Side-chain swaps in a minibinder against CadC

The target was CadC, a cadmium resistance transcriptional regulatory protein from Paenibacillus.

Target sequence: MNARTMNEEVSLELCETECPSTEGIALLKETISDDDMIGMAEIFKALADPTRVKVAYMLDRGGELCVCDVAEVLGSSTATASHHLRTLKNKDIAKSRKAGKNVYYSLKDDHIRTLLHMTLEHQKEKM

Starting 65-residue minibinder: SDDDDDLRFLTGAFDFVADALEEAADQRRKGLLSDDEVAFILQRIIAYLPYAIRVYAERRRRRSQ

Predicted structure:
């Protein structure tokens, strides 16, 4: 399954079931700049990788993890884990701090955590 | 694996949304899309994303049974 095929199917469904209201469109015109759209695109691009989604979930569940912890859970090298964590940081999904020789990563803020819960919906007690 | 397929569905939706946002911004900067056309695209993305998330959550819930 690829994004182009899914896009076409979903677009047709949305058109057949619901059309945007004129009021909703007017509000979007007033509130969304090109820079906002690019910033949003960067966030979704960072999450458009199965391994990076897993890393983001690890940070959500684990709170704050070092590069070695992430590498161990992924079964990857520390260089590979560091690459994914740096990508999340560069896109403002994660933040880091140094403590001695270790670098620790966590989710940037509660807004990112909320987004991940909406998209990852993983391991909830009752569903 | 089946878990990887579910994630590819979700990350494919993210990739599509990212590409659509970037393209809409680029085309508006070039004068190829009006503000109205961009707003319409954004509205469709807003409607699409909750649907894609729900499909992913349903697939994973069924798999974990």
């Amino acid at each position: 399954m690829n994004a182009r095929t899914m896009n076409e199917e979903v677009s047709l469904e949305l058109c057949e079931t619901e059309c945007p209201s004129t009021e909703g469109i007017a509000l979007l015109k007033e509130t969304i700049s090109d820079d906002d759209m690019i910033g949003m695109a960067e966030i979704f691009k960072a999450l458009a990788d199965p391994t990076r989604v897993k890393v983001a979930y690890m940070l959500d569940r684990g709170g704050e993890l070092c590069v070695c912890d992430v590498a161990e859970v992924l079964g990857s090298s520390t260089a590979t884990a560091s690459h994914h964590l740096r990508t999340l940081k560069n896109k403002d999904i994660a933040k880091s701090r140094k403590a001695g020789k270790n670098v620790y990563y966590s989710l940037k803020d509660d807004h990112i955590r909320t987004l991940l819960h909406m998209t990852l919906e993983h391991q909830k007690e009752k569903m | 694996s089946d878990d990887d397929d579910d994630l590819r569905f979700l990350t494919g939706a993210f990739d599509f949304v990212a590409d659509a946002l970037e393209e809409a911004a680029d085309q508006r900067r070039k004068g190829l899309l009006s503000d109205d056309e961009v707003a319409f695209i954004l509205q469709r993305i807003i409607a699409y994303l909750p649907y894609a998330i729900r499909v992913y959550a349903e697939r994973r819930r069924r798999r974990s049974q």

All structures and effects on binding described here were computed predictions, and none was measured in a laboratory.

The starting design laid two helices against CadC. In helix 1, binder F14, V17, A18 and L21 gathered around target F44, with L7 and T11 near target P50. Salt bridges joined binder D4 to target K54, D19 to target K45, R28 to target D34, and R29 to target D34 and D35. Helix 2 placed L42 against target I32 and M37, L49 against target F44, and I53 against target M118 and T119. Each step was made on the current lead, the best design up to that point, beginning with this one.

1. D15E/V17A/L21Y was predicted to impair binding. In helix 1, D15 had rested on target A48, V17 on target F44, and L21 on target M40, A41 and F44. The variant could not be placed reliably. Shrinking one side chain beside target F44 while enlarging another may have spoiled the fit, though no single swap could be blamed.

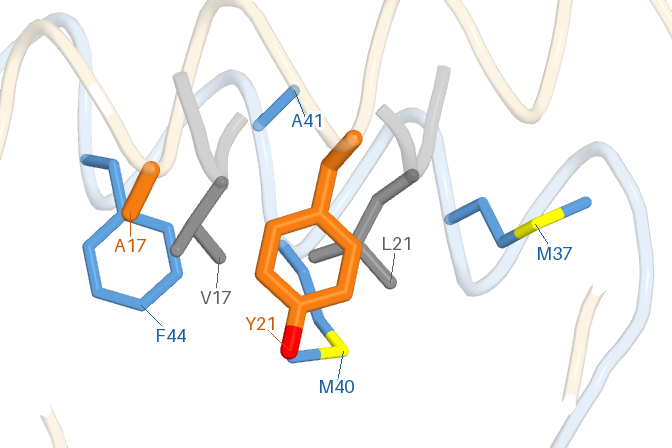
L21Y and V17A near target M37, M40, A41 and F44, with old side chains in gray, new ones in orange and target residues in blue. The close-ups each come from a single predicted structure, whose polar contacts are dashed; the text goes by what most predictions agree on, which may be fewer bonds.

2. A18L scored below the current lead. The methyl group of binder A18 had nestled among target A41, F44 and K45, and with leucine no dependable binding mode emerged. Alanine lets helices approach closely, so the larger side chain probably lacked room.

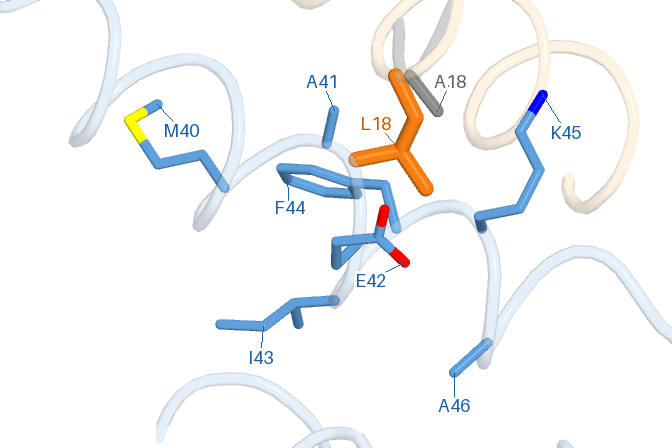
A18L laid onto the earlier design's pose, beside target residues M40 to A46.

3. L21E was expected to reduce affinity. Binder L21 had covered a nonpolar patch formed by target M40, A41 and F44, whereas the variant's placement was uncertain. Burying a carboxylate without a positive partner is costly, which likely made glutamate a poor match.

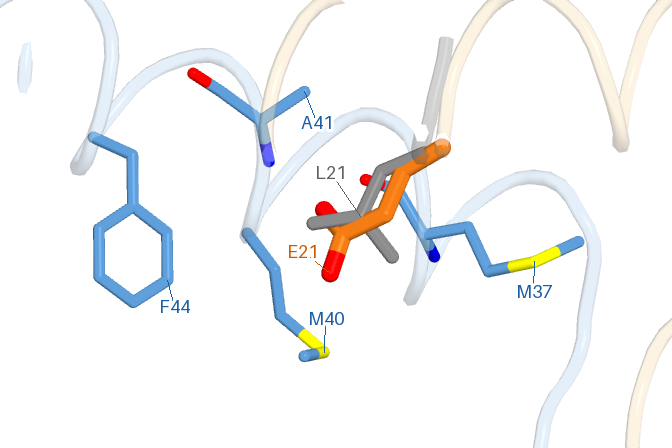
L21E superimposed on the earlier pose, with target M37, M40, A41 and F44.

4. L21W was predicted to be harmful. Tryptophan kept this helix 1 position hydrophobic, yet no convincing complex formed. Its broad, rigid rings may not have fitted where leucine had met target M40, A41 and F44.

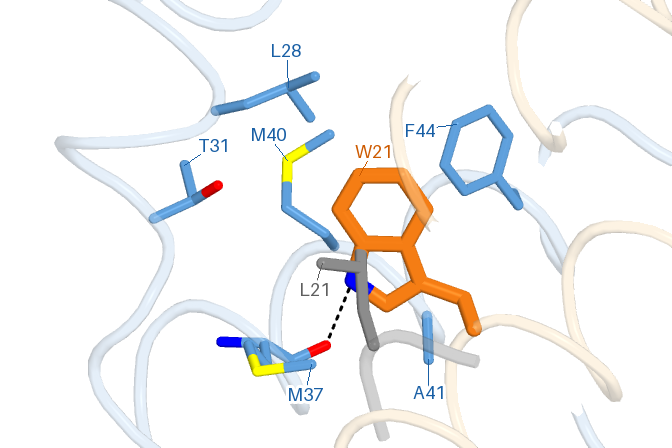
L21W among target L28, T31, M37, M40, A41 and F44.

5. F14V/D36K/R61M was predicted to destabilize the complex. Binder F14 had pressed against target F44, L47 and A48, D36 in helix 2 had paired with target K29, and R61 had no regular partner. The variant had no trustworthy placement. Both losing the aromatic ring and setting lysine opposite lysine were plausible causes.

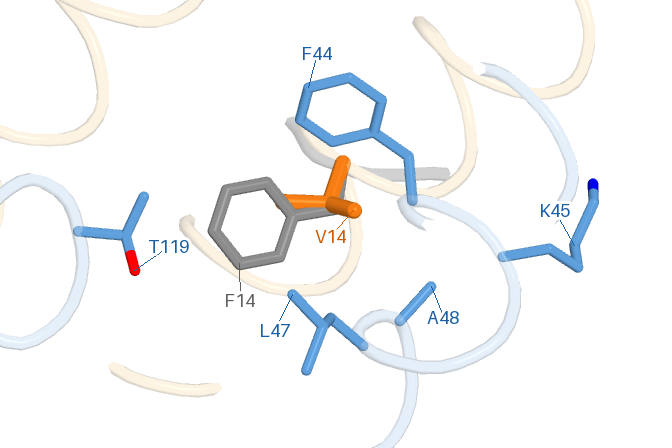
F14V overlaid on the earlier pose, near target F44, L47 and A48.

6. F16K/R28N/R60A scored below the current lead, leaving the binder's position unresolved. Of the original residues, only R28 had engaged CadC steadily, through a hydrogen bond to the backbone of target I32 and a salt bridge to target D34. Short, neutral asparagine could hardly do both jobs, although the other swaps may also have mattered.

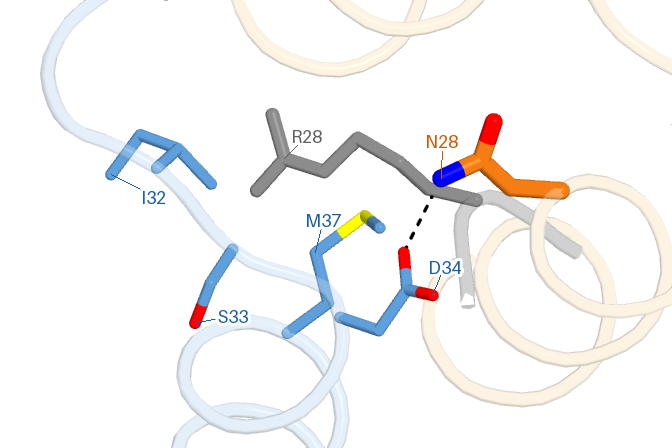
R28N beside target I32, S33, D34 and M37.

7. D35E was predicted to impair binding. Binder D35, in helix 2, had only grazed target K29, and glutamate kept its charge while adding a methylene group. Even so, the variant found no reliable position, a result the contacts did not explain.

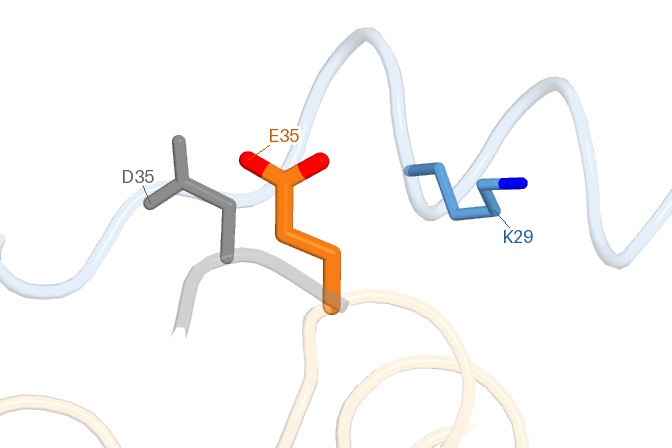
D35E next to target K29.

8. With L21V, affinity was expected to fall. The modelled complex was too uncertain to interpret, but valine, shorter and less suited to helices, may have left target M40, A41 and F44 poorly covered. Together with the earlier swaps here, this suggested that leucine's shape mattered as well as its hydrophobicity.

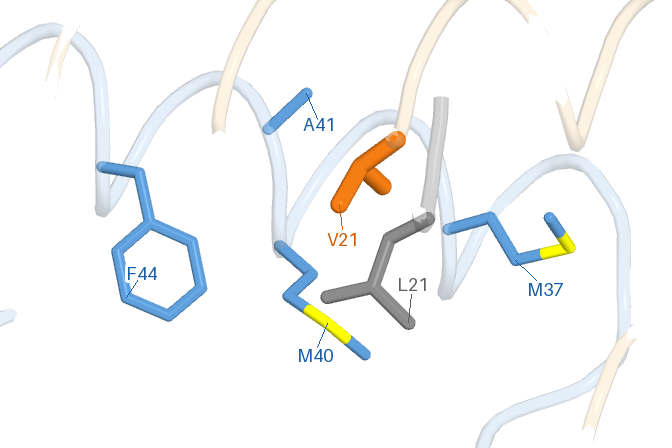
L21V facing target M37, M40, A41 and F44.

9. R28S/Y48F/R60V was predicted to be harmful, so the starting design remained the current lead. In helix 2, Y48 had merely brushed target L14, and R60 had no lasting contact. No clear binding mode emerged. As in step 6, losing arginine's links to target I32 and D34 was a likely but unproven cause.

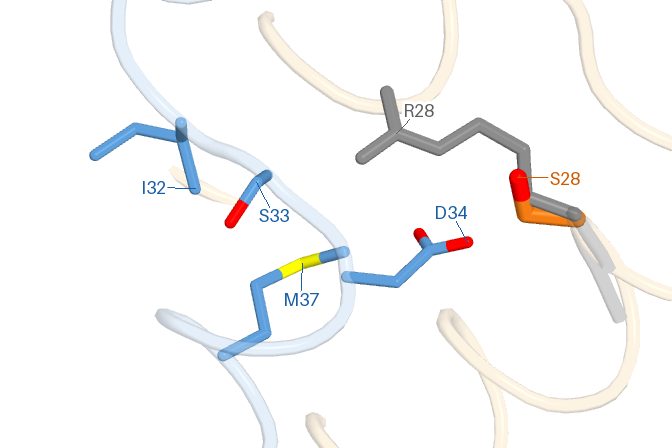
R28S laid onto the earlier pose, with target I32, S33, D34 and M37.

10. I53F was predicted to improve binding, and the variant became the current lead. Isoleucine in helix 2 had lain against target M118 and T119; phenylalanine kept both and also reached target L115. The larger ring probably covered this mostly nonpolar stretch of helix more fully.

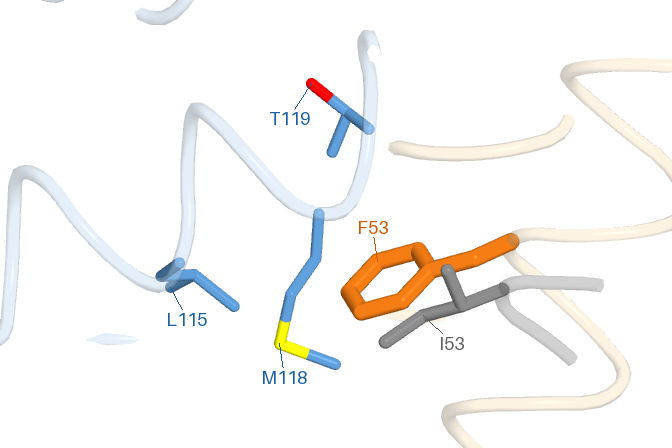
I53F against target L115, M118 and T119.

11. T11A scored above the current lead and was carried forward. Like threonine, alanine sat against target A48, D49 and P50. Elsewhere in helix 1, F14 gained contact with target V53, while D4 lost its salt bridge to target K54. A smaller, helix-favoring residue may have let the binder settle more snugly, outweighing the lost ion pair.

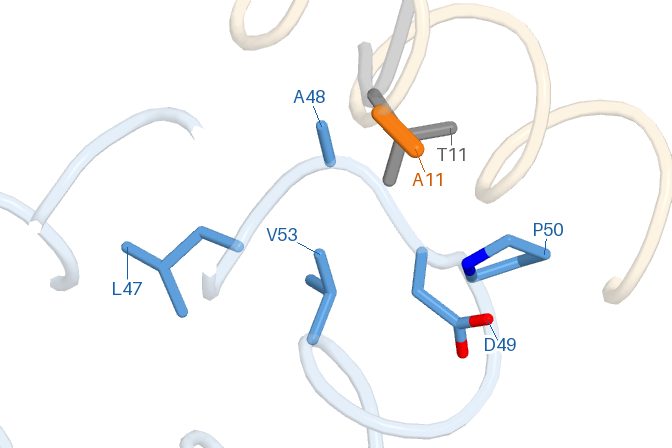
T11A near target L47, A48, D49, P50 and V53.

12. E22L/R28N was expected to reduce affinity and was dropped. Binder E22 had touched target A41 while lying near the like-charged target E42; leucine removed that charge and added contact with target I38. Binder N28 hydrogen-bonded to target D34, but arginine's salt bridge and its bond to the target I32 backbone were gone. That loss seemed the likelier cause, though the swaps were not separated.

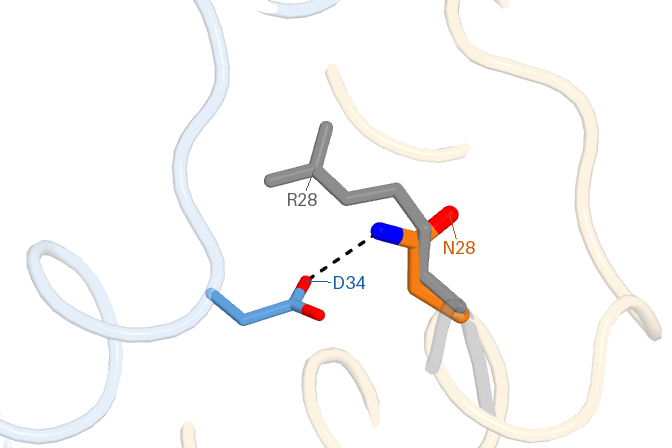
R28N and target D34, with the old binder laid onto the new pose.

13. A39L/F53M/R60V was predicted to destabilize the complex and was set aside. Along helix 2, position 39 shifted from target K29 to L28, M53 met target L115, M118 and T119, and V60 scarcely reached target Q123, where arginine had rested. Flexible methionine may have replaced the ring poorly, or leucine may have been too bulky at 39.

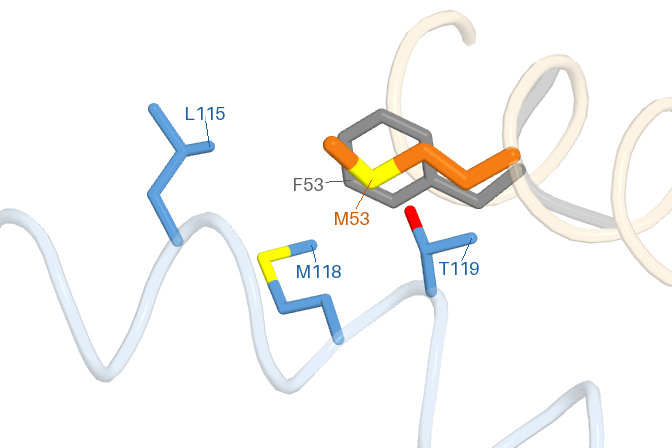
F53M with target L115, M118 and T119, the old binder superimposed on the new pose.

14. A39F scored below the current lead. The ring exchanged alanine's contact with target K29 for target P20 and L28. Binder D35 gained a salt bridge to target K29, and binder R44 met target L14. These additions brought no net benefit, perhaps because the extra bulk disturbed the seating of helix 2.

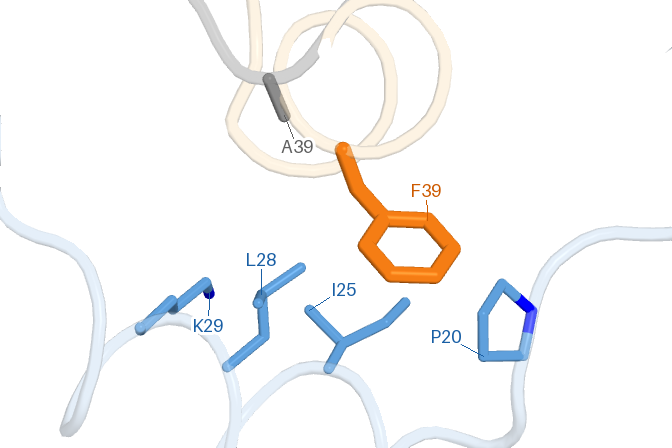
A39F among target P20, I25, L28 and K29.

15. A18V was predicted to impair binding severely. Alanine had fitted between target A41, F44 and K45, but the valine variant could not be positioned with any certainty. Valine branches close to the backbone, where space was probably tightest. As with leucine in step 2, the site appeared to need something smaller.

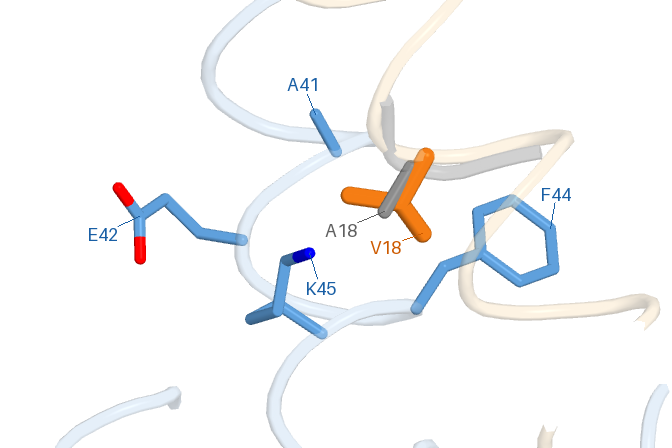
A18V overlaid on the earlier pose, beside target A41, E42, F44 and K45.

16. A39V was predicted to be harmful and was not kept. Valine preserved alanine's contact with target K29, but farther along helix 2, A57 lost touch with target H122. Even modest bulk at 39 may have shifted the helix, consistent with the leucine and phenylalanine variants.

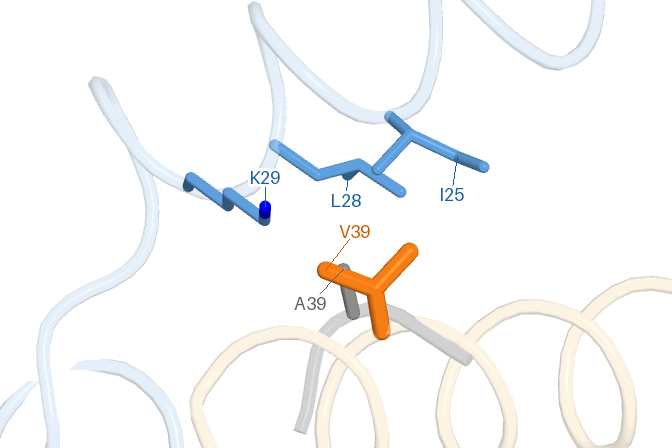
A39V near target I25, L28 and K29.

17. D3E/P50M was expected to enhance affinity, and both swaps entered the current lead. Neither original residue had a consistent partner on CadC. Binder E3 just reached target K54, while M50 settled on target M118. Binder Y56 also gained target Y57, and L21 lost a contact with target M37. Replacing proline plausibly regularized helix 2 while adding nonpolar contact, but its contribution was not isolated.

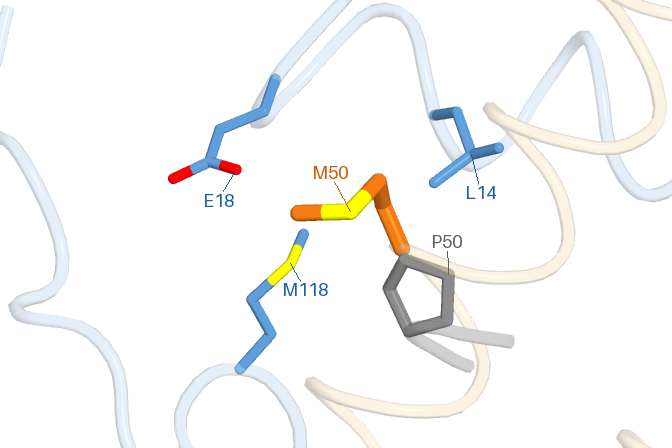
P50M with target L14, E18 and M118.

18. E22L/A57S/R60V was predicted to stabilize the complex and became the current lead. Binder L22 lay against target I38 and A41, where glutamate had only skimmed the latter. Binder S57 rested on target L120 more fully than alanine had, and V60 kept arginine's contact with that residue while removing a positive charge near target R61. Binder L21 regained target M37, and Y56 also reached target L120. Better packing and less repulsion may both have helped. E22L and R60V had each appeared in lower-scoring combinations, a reminder that a group's outcome need not apply to each member.

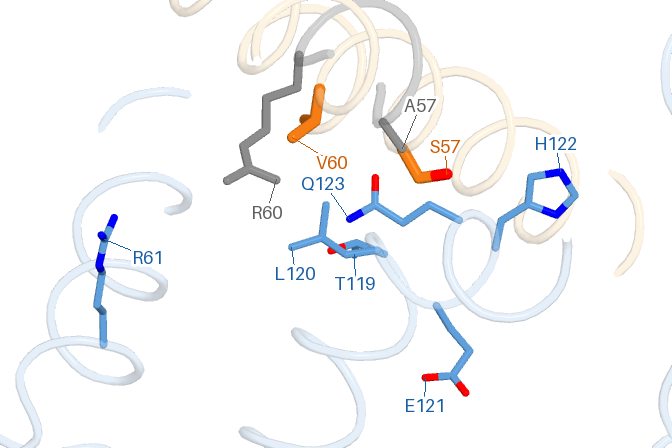
A57S and R60V beside target R61 and target residues T119 to Q123.

19. D19T/R29E was predicted to be roughly neutral, and the current lead stayed unchanged. In helix 1, T19 lost the salt bridge to target K45, while E29 lost those to target D34 and D35 and kept only a glancing contact with the former. These ion pairs may have contributed little, as is common when water competes for the charges.

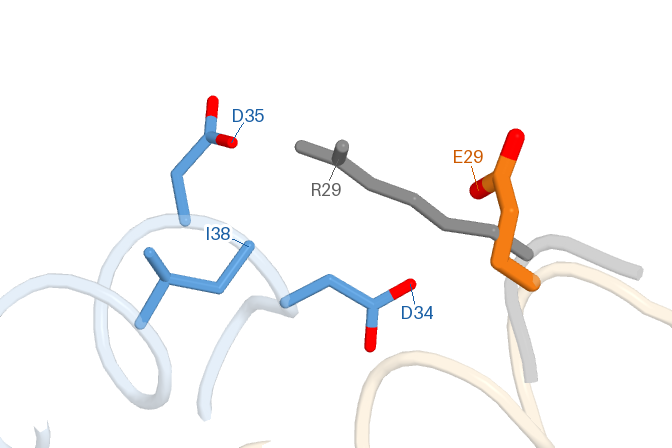
R29E near target D34, D35 and I38.

The best design overall came from step 18 and carried D3E/T11A/E22L/P50M/I53F/A57S/R60V. It scored far above the starting design, and its interface was predicted with confidence.

Final sequence: SDEDDDLRFLAGAFDFVADALLEAADQRRKGLLSDDEVAFILQRIIAYLMYAFRVYSERVRRRSQ

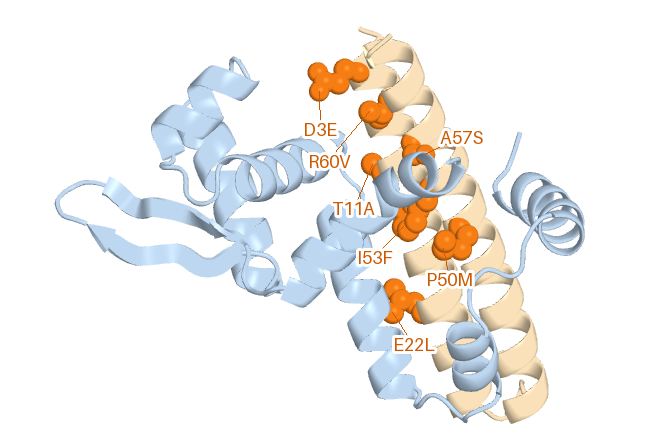
The whole final complex, with the target in pale blue, the binder in pale orange and side chains that differ from the start as orange spheres.

Against CadC, the predictions favored a closely fitted nonpolar face on helix 1, centered on target F44: an aromatic ring at binder position 14, alanine at 11 and 18, and leucine at 21. Leucine at 22 extended that face in the best design. Arginine at 28 appeared worth keeping for its links to target I32 and D34, although it was only ever replaced alongside other swaps.

On helix 2, the predictions favored phenylalanine at 53, facing target L115, M118 and T119, and alanine at 39. Methionine at 50 against target M118, and serine at 57 and valine at 60 against target L120, were supported only as parts of combinations.

The changes to avoid, by these predictions, were added bulk at binder positions 18 and 39, a charge or a different size at 21, and probably shorter side chains at 14 and 28. The salt bridges from binder positions 19 and 29 seemed to matter less than the fit of the nonpolar side chains.